Researcher: The target is a 3-hydroxyisobutyrate dehydrogenase-like NAD-binding domain-containing protein from Rhodococcus sp. 14-2470-1a.

Target sequence: MNGSRRLMASAPNNWRVFEAPVSGGPQGARHGTMTVFLAGPATLPSDDDVLEAIAGSVFRMETYGRPALLKLLNNTLATYNLASTARMLALADQLGMPAGTLLDVIGVSTGQSWMGDNIVDVQYDLLLEDVALLRGEVDSLPAGLDDIEASILRARTILGRLDGRS

Starting nanobody, numbered sequentially: QVQLAESGGGLVQAGGSLRLSCAASGRTFDLERMGWFRQAPGKERDFVAGILVDDGYTYYADSVKGRFTITRDNYKNTLYLQMDSLKPEDTAVYYCKGTLKGDNPPFGPLVWGQGTLVTVSS

Modeller: All structures and changes in binding discussed here are computed predictions, unconfirmed by measurement.

Researcher: What does Phe107Gly do in the binder's CDR3?

Modeller: Predicted affinity decreases sharply, so the starting design stays the parent. Phe107 has no stable target contact, while glycine only grazes target Leu126 in a shifted pose. The contacts don't explain the loss, though glycine may make the loop too flexible.

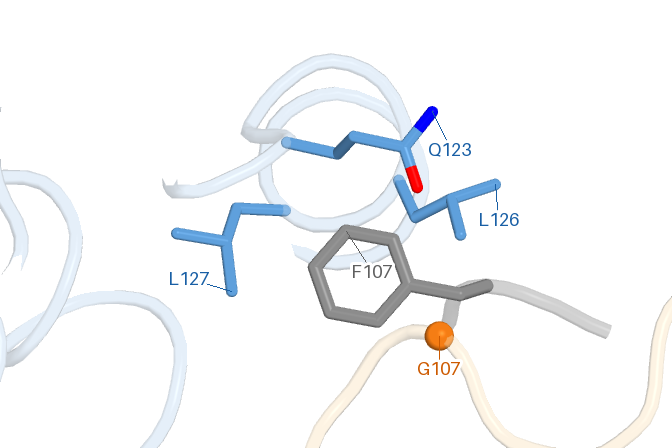
Phe107Gly near target Gln123, Leu126 and Leu127, with the old side chain gray, the new orange and target residues blue. The close-ups each come from a single predicted structure, whose polar contacts are dashed; only those that persist from model to model count as bonds in the text.

Researcher: And Arg33His, in CDR1?

Modeller: It is predicted to weaken binding greatly. Arg33 forms salt bridges with target Glu129 and Asp130, and with histidine the binder has no reliable placement. Being shorter and mostly neutral, histidine probably cannot serve that acidic pair.

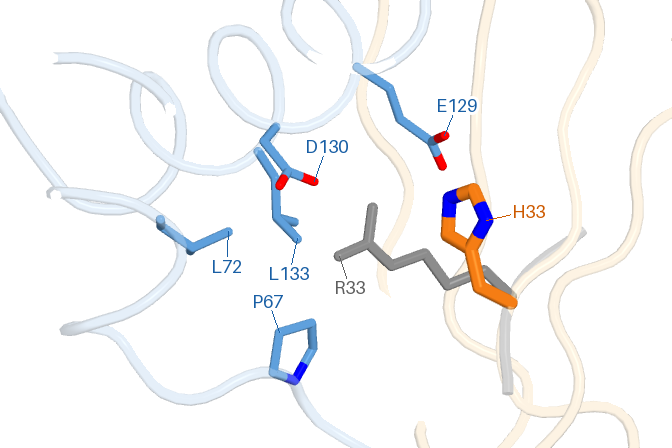
Arg33His overlaid on the parent's pose, near target Glu129, Asp130 and Leu133.

Researcher: What about Asp55Tyr + Lys101Gln + Leu110Met, across CDR2 and CDR3?

Modeller: This step brings a large decrease in predicted affinity, and the pose becomes uncertain. Of the three original residues, only Leu110 has a steady contact, against target Leu126. Disturbing that hydrophobic pairing may matter, but the edits can't be separated.

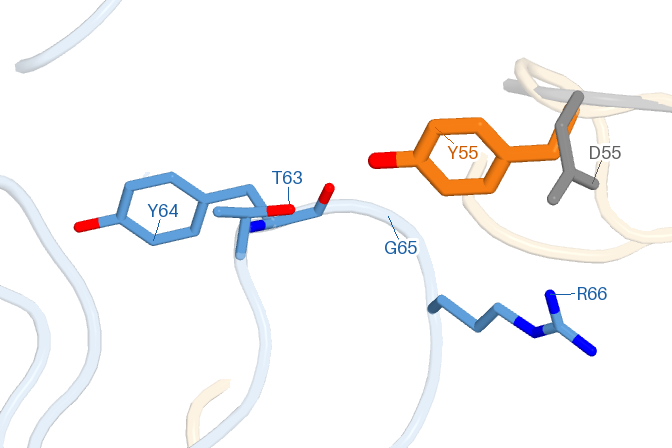
Asp55Tyr overlaid on the parent's pose, near target Tyr64 and Arg66.

Researcher: How does Asp55Leu + Leu100His + Pro106Ala fare in the same loops?

Modeller: Binding is predicted to weaken greatly, with no dependable pose. Binder Asp55 and Leu100 make no lasting contact, and Pro106 only brushes target Leu126 and Leu127. Those contacts explain little, so a change in loop shape is one possibility.

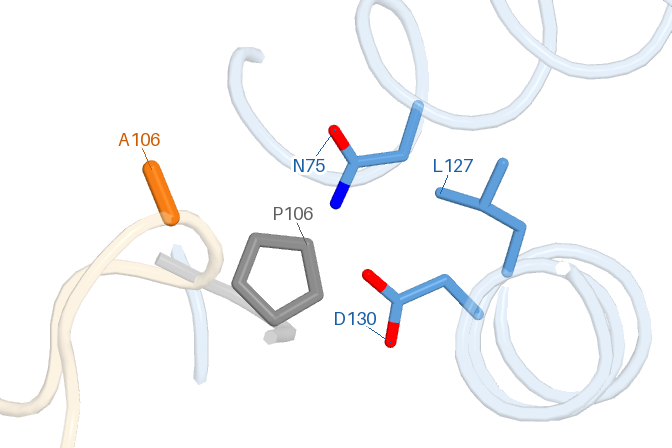
Pro106Ala overlaid on the parent's pose, near target Asn75, Leu127 and Asp130.

Researcher: What happens with Asp103Gly in CDR3?

Modeller: Predicted affinity increases, and this becomes the parent. Neither residue at 103 holds a target contact. The gains lie elsewhere: binder Glu44 meets target Leu153, binder Tyr57 meets target Arg66, and binder Asp62 meets target Arg135. The effect looks indirect, perhaps from freeing the loop or removing a negative charge from a binder that faces an acidic surface.

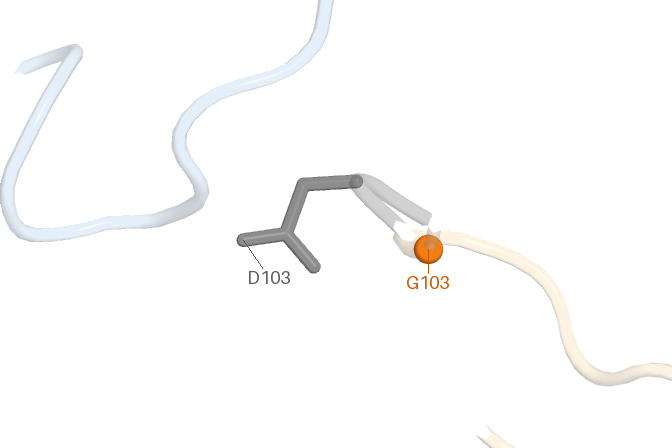
Asp103Gly with the old binder overlaid on the new pose and no target residue near enough to draw.

Researcher: And Arg33Leu + Tyr59Asn + Phe107Lys, one in each CDR?

Modeller: Predicted affinity decreases steeply, leaving no clear pose. Leucine cannot form Arg33's salt bridges. Binder Tyr59 hydrogen-bonds to target Glu129 and lies against Ala132 and Leu133, and in this parent Phe107 rests on target Leu126 and Leu127. Each edit changes the chemistry of a contact, so any could contribute.

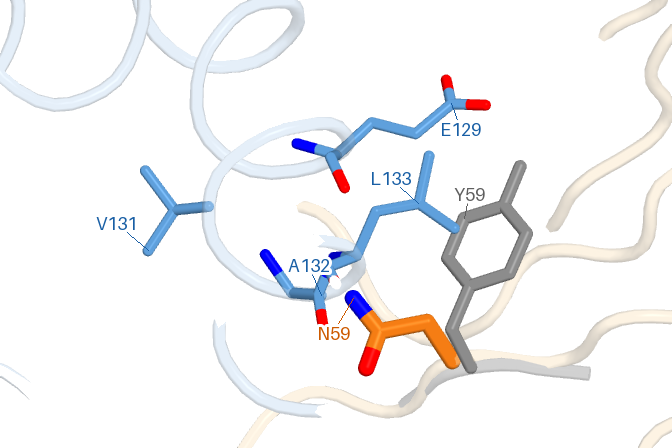
Tyr59Asn overlaid on the parent's pose, near target Glu129, Ala132 and Leu133.

Researcher: What does Phe107Leu do alone?

Modeller: It is predicted to weaken binding. Leucine still sits against target Leu126 and Leu127, but binder Glu44 loses its contact with target Leu153. The larger aromatic ring may cover the leucine patch better.

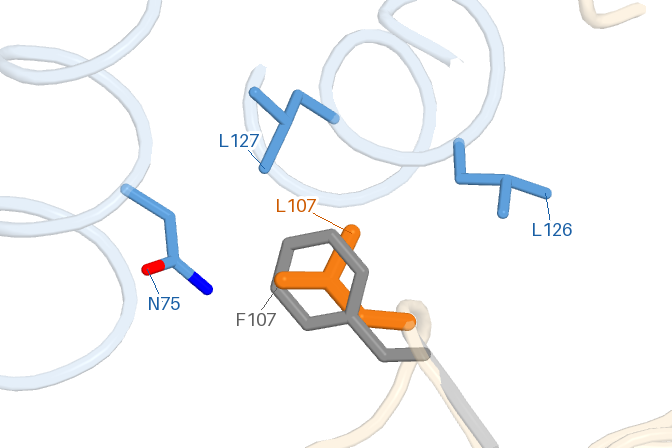
Phe107Leu beside target Asn75, Leu126 and Leu127.

Researcher: How about Asn104Arg + Pro106Leu + Leu110Phe, all in CDR3?

Modeller: A large decrease in affinity is predicted, without a trustworthy pose. In the parent, Asn104 hydrogen-bonds to target Lys71, Pro106 nestles against target Leu126, Glu129 and Asp130, and Leu110 also touches that leucine. Arginine might repel the lysine, or the bulkier side chains might crowd the target helix.

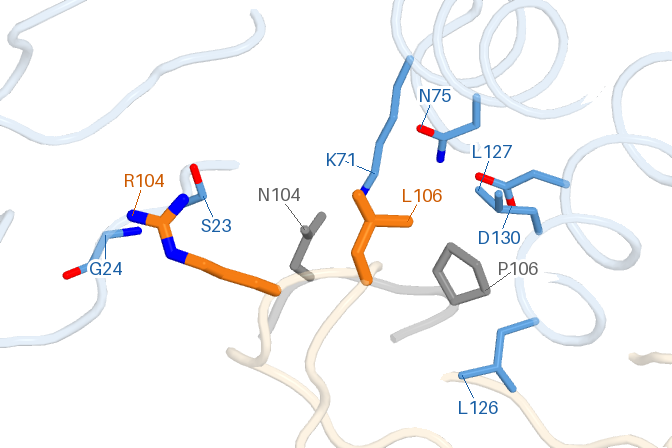
Asn104Arg + Pro106Leu overlaid on the parent's pose, near target Lys71, Leu126 and Asp130.

Researcher: And Tyr57Arg + Asn104Ser + Pro106Phe?

Modeller: Together they are predicted to weaken binding severely, and the placement is unresolved. Tyr57, in CDR2, lies against target Arg66 and Leu133, so arginine there could meet a like charge. Serine may fall short of target Lys71, and phenylalanine may not fit proline's space. This step isolates none of these.

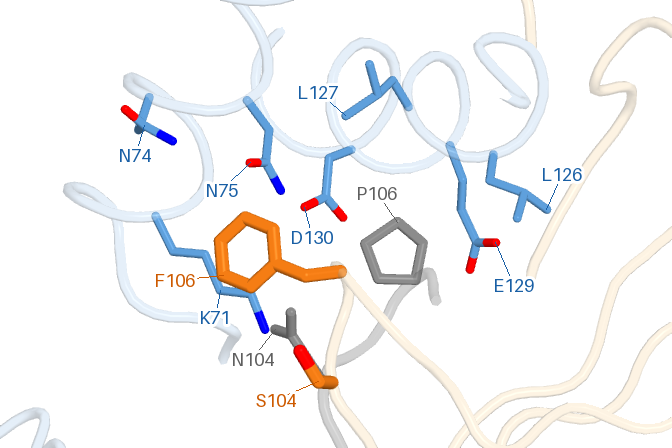
Asn104Ser + Pro106Phe overlaid on the parent's pose, near target Lys71, Leu126 and Asp130.

Researcher: What comes of Gly108Ala in CDR3?

Modeller: Predicted affinity decreases. Glycine has no steady contact, whereas alanine gains a backbone hydrogen bond to target Gln123. The pose shifts, and CDR3 picks up target Ser23, Gly25 and Met34. However, framework Phe37, Glu44 and Arg45 lose their packing against target Leu126, Tyr124 and Asp125, respectively, which appears to be a poor trade here.

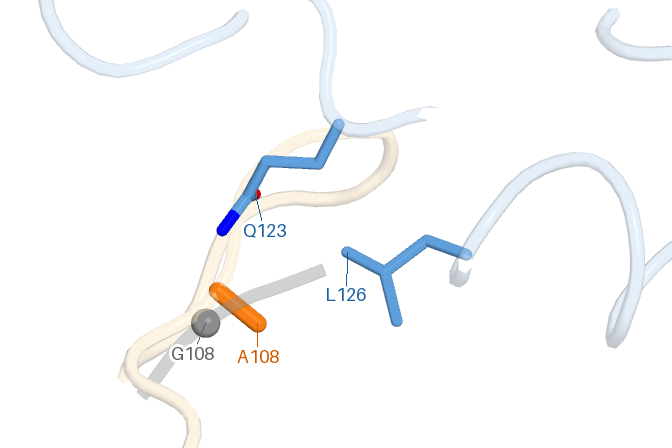
Gly108Ala beside target Gln123 and Leu126.

Researcher: What about Tyr59Phe in CDR2?

Modeller: Binding is predicted to weaken greatly, and no pose is convincing. The edit removes only the hydroxyl, which suggests that a ring here depends on its hydrogen bond to target Glu129 to sit well beside that charge.

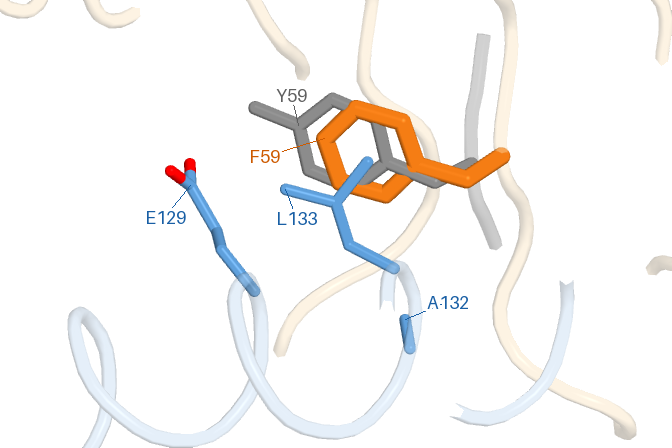
Tyr59Phe beside target Glu129, Ala132 and Leu133.

Researcher: And Tyr59Ser + Pro106Trp + Phe107Tyr?

Modeller: Predicted affinity decreases markedly, with the binder's position in doubt. Serine gives up Tyr59's reach, tryptophan adds bulk where Pro106 fits against the target helix, and tyrosine brings a hydroxyl toward target Leu126 and Leu127. Their separate shares are unknown.

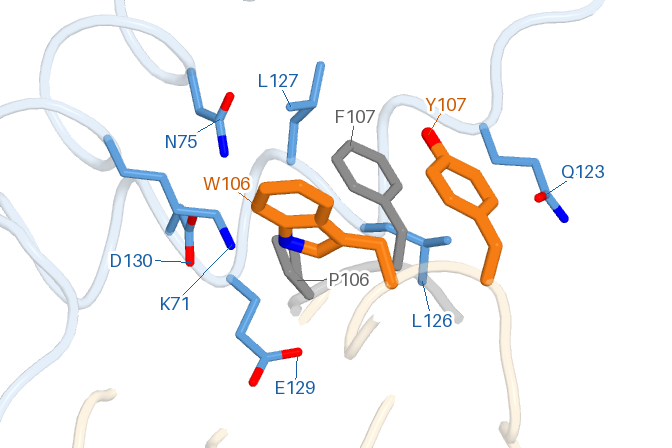
Pro106Trp + Phe107Tyr overlaid on the parent's pose, near target Leu126, Leu127 and Asp130.

Researcher: What does Asn104Asp do?

Modeller: Predicted affinity is essentially unchanged, so the parent stays. The hydrogen bond to target Lys71 becomes a salt bridge. Aspartate also touches target Val22, Ser23 and Met34 and hydrogen-bonds to the backbone of Gly24 and Gly25. Losses elsewhere may cancel this: binder Glu44 parts from target Leu153 and Arg156, and binder Tyr57 from target Arg66.

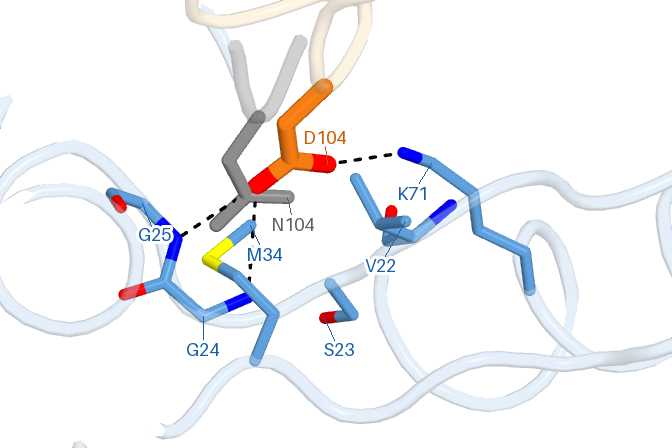
Asn104Asp beside target Ser23, Gly24, Gly25, Met34 and Lys71.

Researcher: And Tyr57Thr + Tyr59Gly + Asn104Asp?

Modeller: This step is predicted to strengthen binding and becomes the parent. In a shifted pose, Thr57 lies against target Gly136 and Glu137, hydrogen-bonding to the latter, in place of tyrosine's contacts with Arg66 and Leu133. Gly59 only skims target Ala132 and Leu133, and Asp104 has no stable contact.

Target Lys71 now pairs with binder Glu32. Binder Arg33 gains packing on target Leu133, as does binder Phe37 on target Glu129, while framework Glu44 and Arg45 lose some. Smaller CDR2 side chains may let the binder settle where Tyr59's hydrogen bond is unnecessary, but no single edit can be credited.

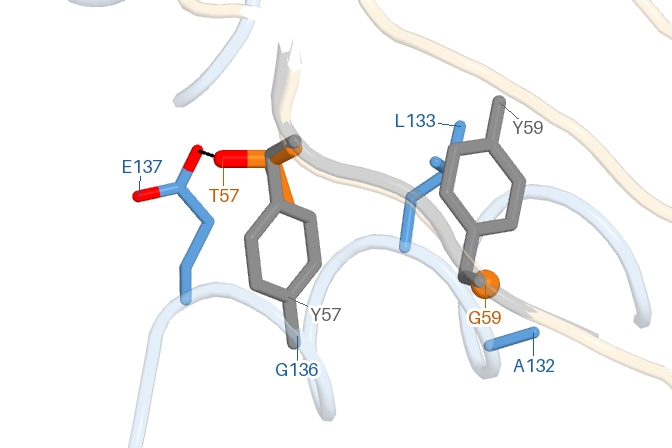
Tyr57Thr + Tyr59Gly with the old binder overlaid on the new pose, near target Ala132, Leu133, Gly136 and Glu137.

Researcher: How does Asp30Phe + Glu32Gln + Arg33Asp fare in CDR1?

Modeller: Predicted affinity decreases sharply, and no reliable pose emerges. Binder Asp30 has no steady contact, but Glu32 touches target Ala68 and forms a salt bridge with Lys71, which glutamine cannot keep. Aspartate at 33 would face target Glu129 and Asp130 with a like charge. Both charge changes plausibly contribute.

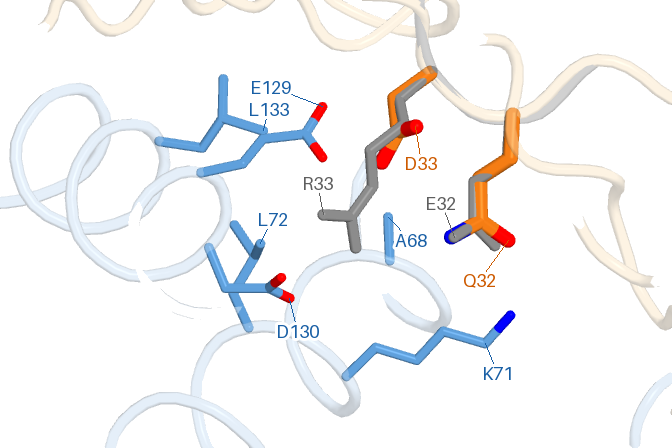
Glu32Gln + Arg33Asp overlaid on the parent's pose, near target Lys71, Glu129 and Asp130.

Researcher: What about Arg33Asn alone?

Modeller: It is predicted to weaken binding greatly, leaving the pose uncertain. Arg33 bridges target Glu129 and Asp130 and leans on Leu133. Asparagine lacks the charge, and probably the length, to do the same.

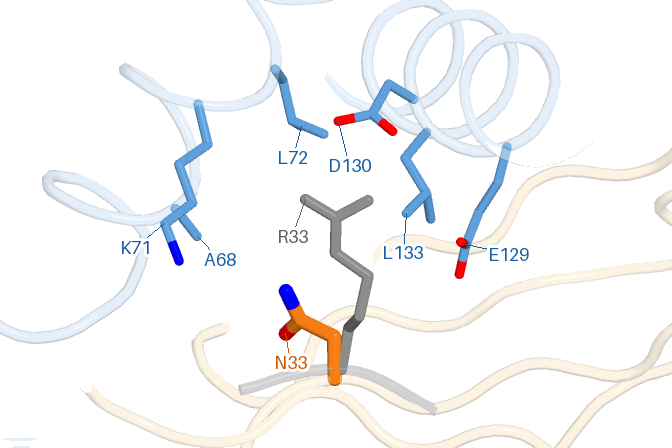
Arg33Asn overlaid on the parent's pose, near target Glu129, Asp130 and Leu133.

Researcher: Which design is best overall?

Modeller: The one carrying Tyr57Thr + Tyr59Gly + Asp103Gly + Asn104Asp, with predicted affinity far above the start and a confidently modelled interface.

Its sequence: QVQLAESGGGLVQAGGSLRLSCAASGRTFDLERMGWFRQAPGKERDFVAGILVDDGTTGYADSVKGRFTITRDNYKNTLYLQMDSLKPEDTAVYYCKGTLKGGDPPFGPLVWGQGTLVTVSS

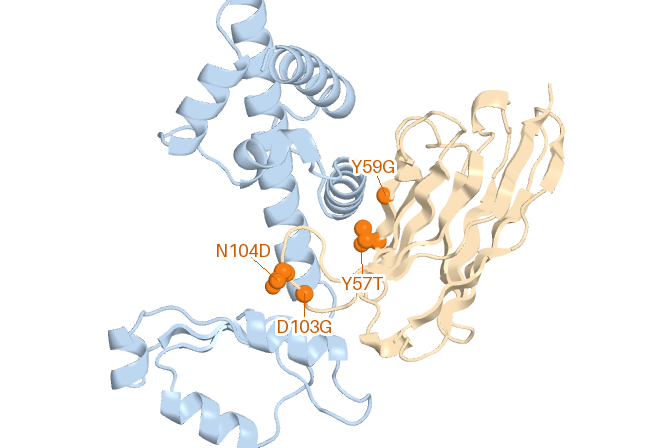
The final complex, with the target pale blue, the binder pale orange and side chains that differ from the start as orange spheres.

Researcher: What does this target want from a binder?

Modeller: The predictions favor long, positive side chains against its acidic helix: binder Arg33 for target Glu129 and Asp130, Lys97 for target Glu129, and Arg45 for target Asp125. Target Lys71 takes an acidic partner, binder Glu32.

They also favor hydrophobic cover. Binder Phe37, Phe107, Leu110 and Trp112 surround target Leu126, binder Phe47 covers target Leu128 and Ala132, and binder Leu52 meets target Leu133. Among these charged and hydrophobic positions, only Arg33 and Phe107 are supported by single edits.

In CDR2, a small hydrogen-bonding Thr57 with Gly59 is favored as a combination, alongside Asp104. In CDR3, the predictions favor glycine at 103 and 108. They argue against replacing Arg33, shrinking Phe107 or removing only the hydroxyl of Tyr59. Keeping Pro106 looks prudent, though it is only ever changed alongside other residues. Extra local contacts need not raise predicted affinity when others are lost across the interface.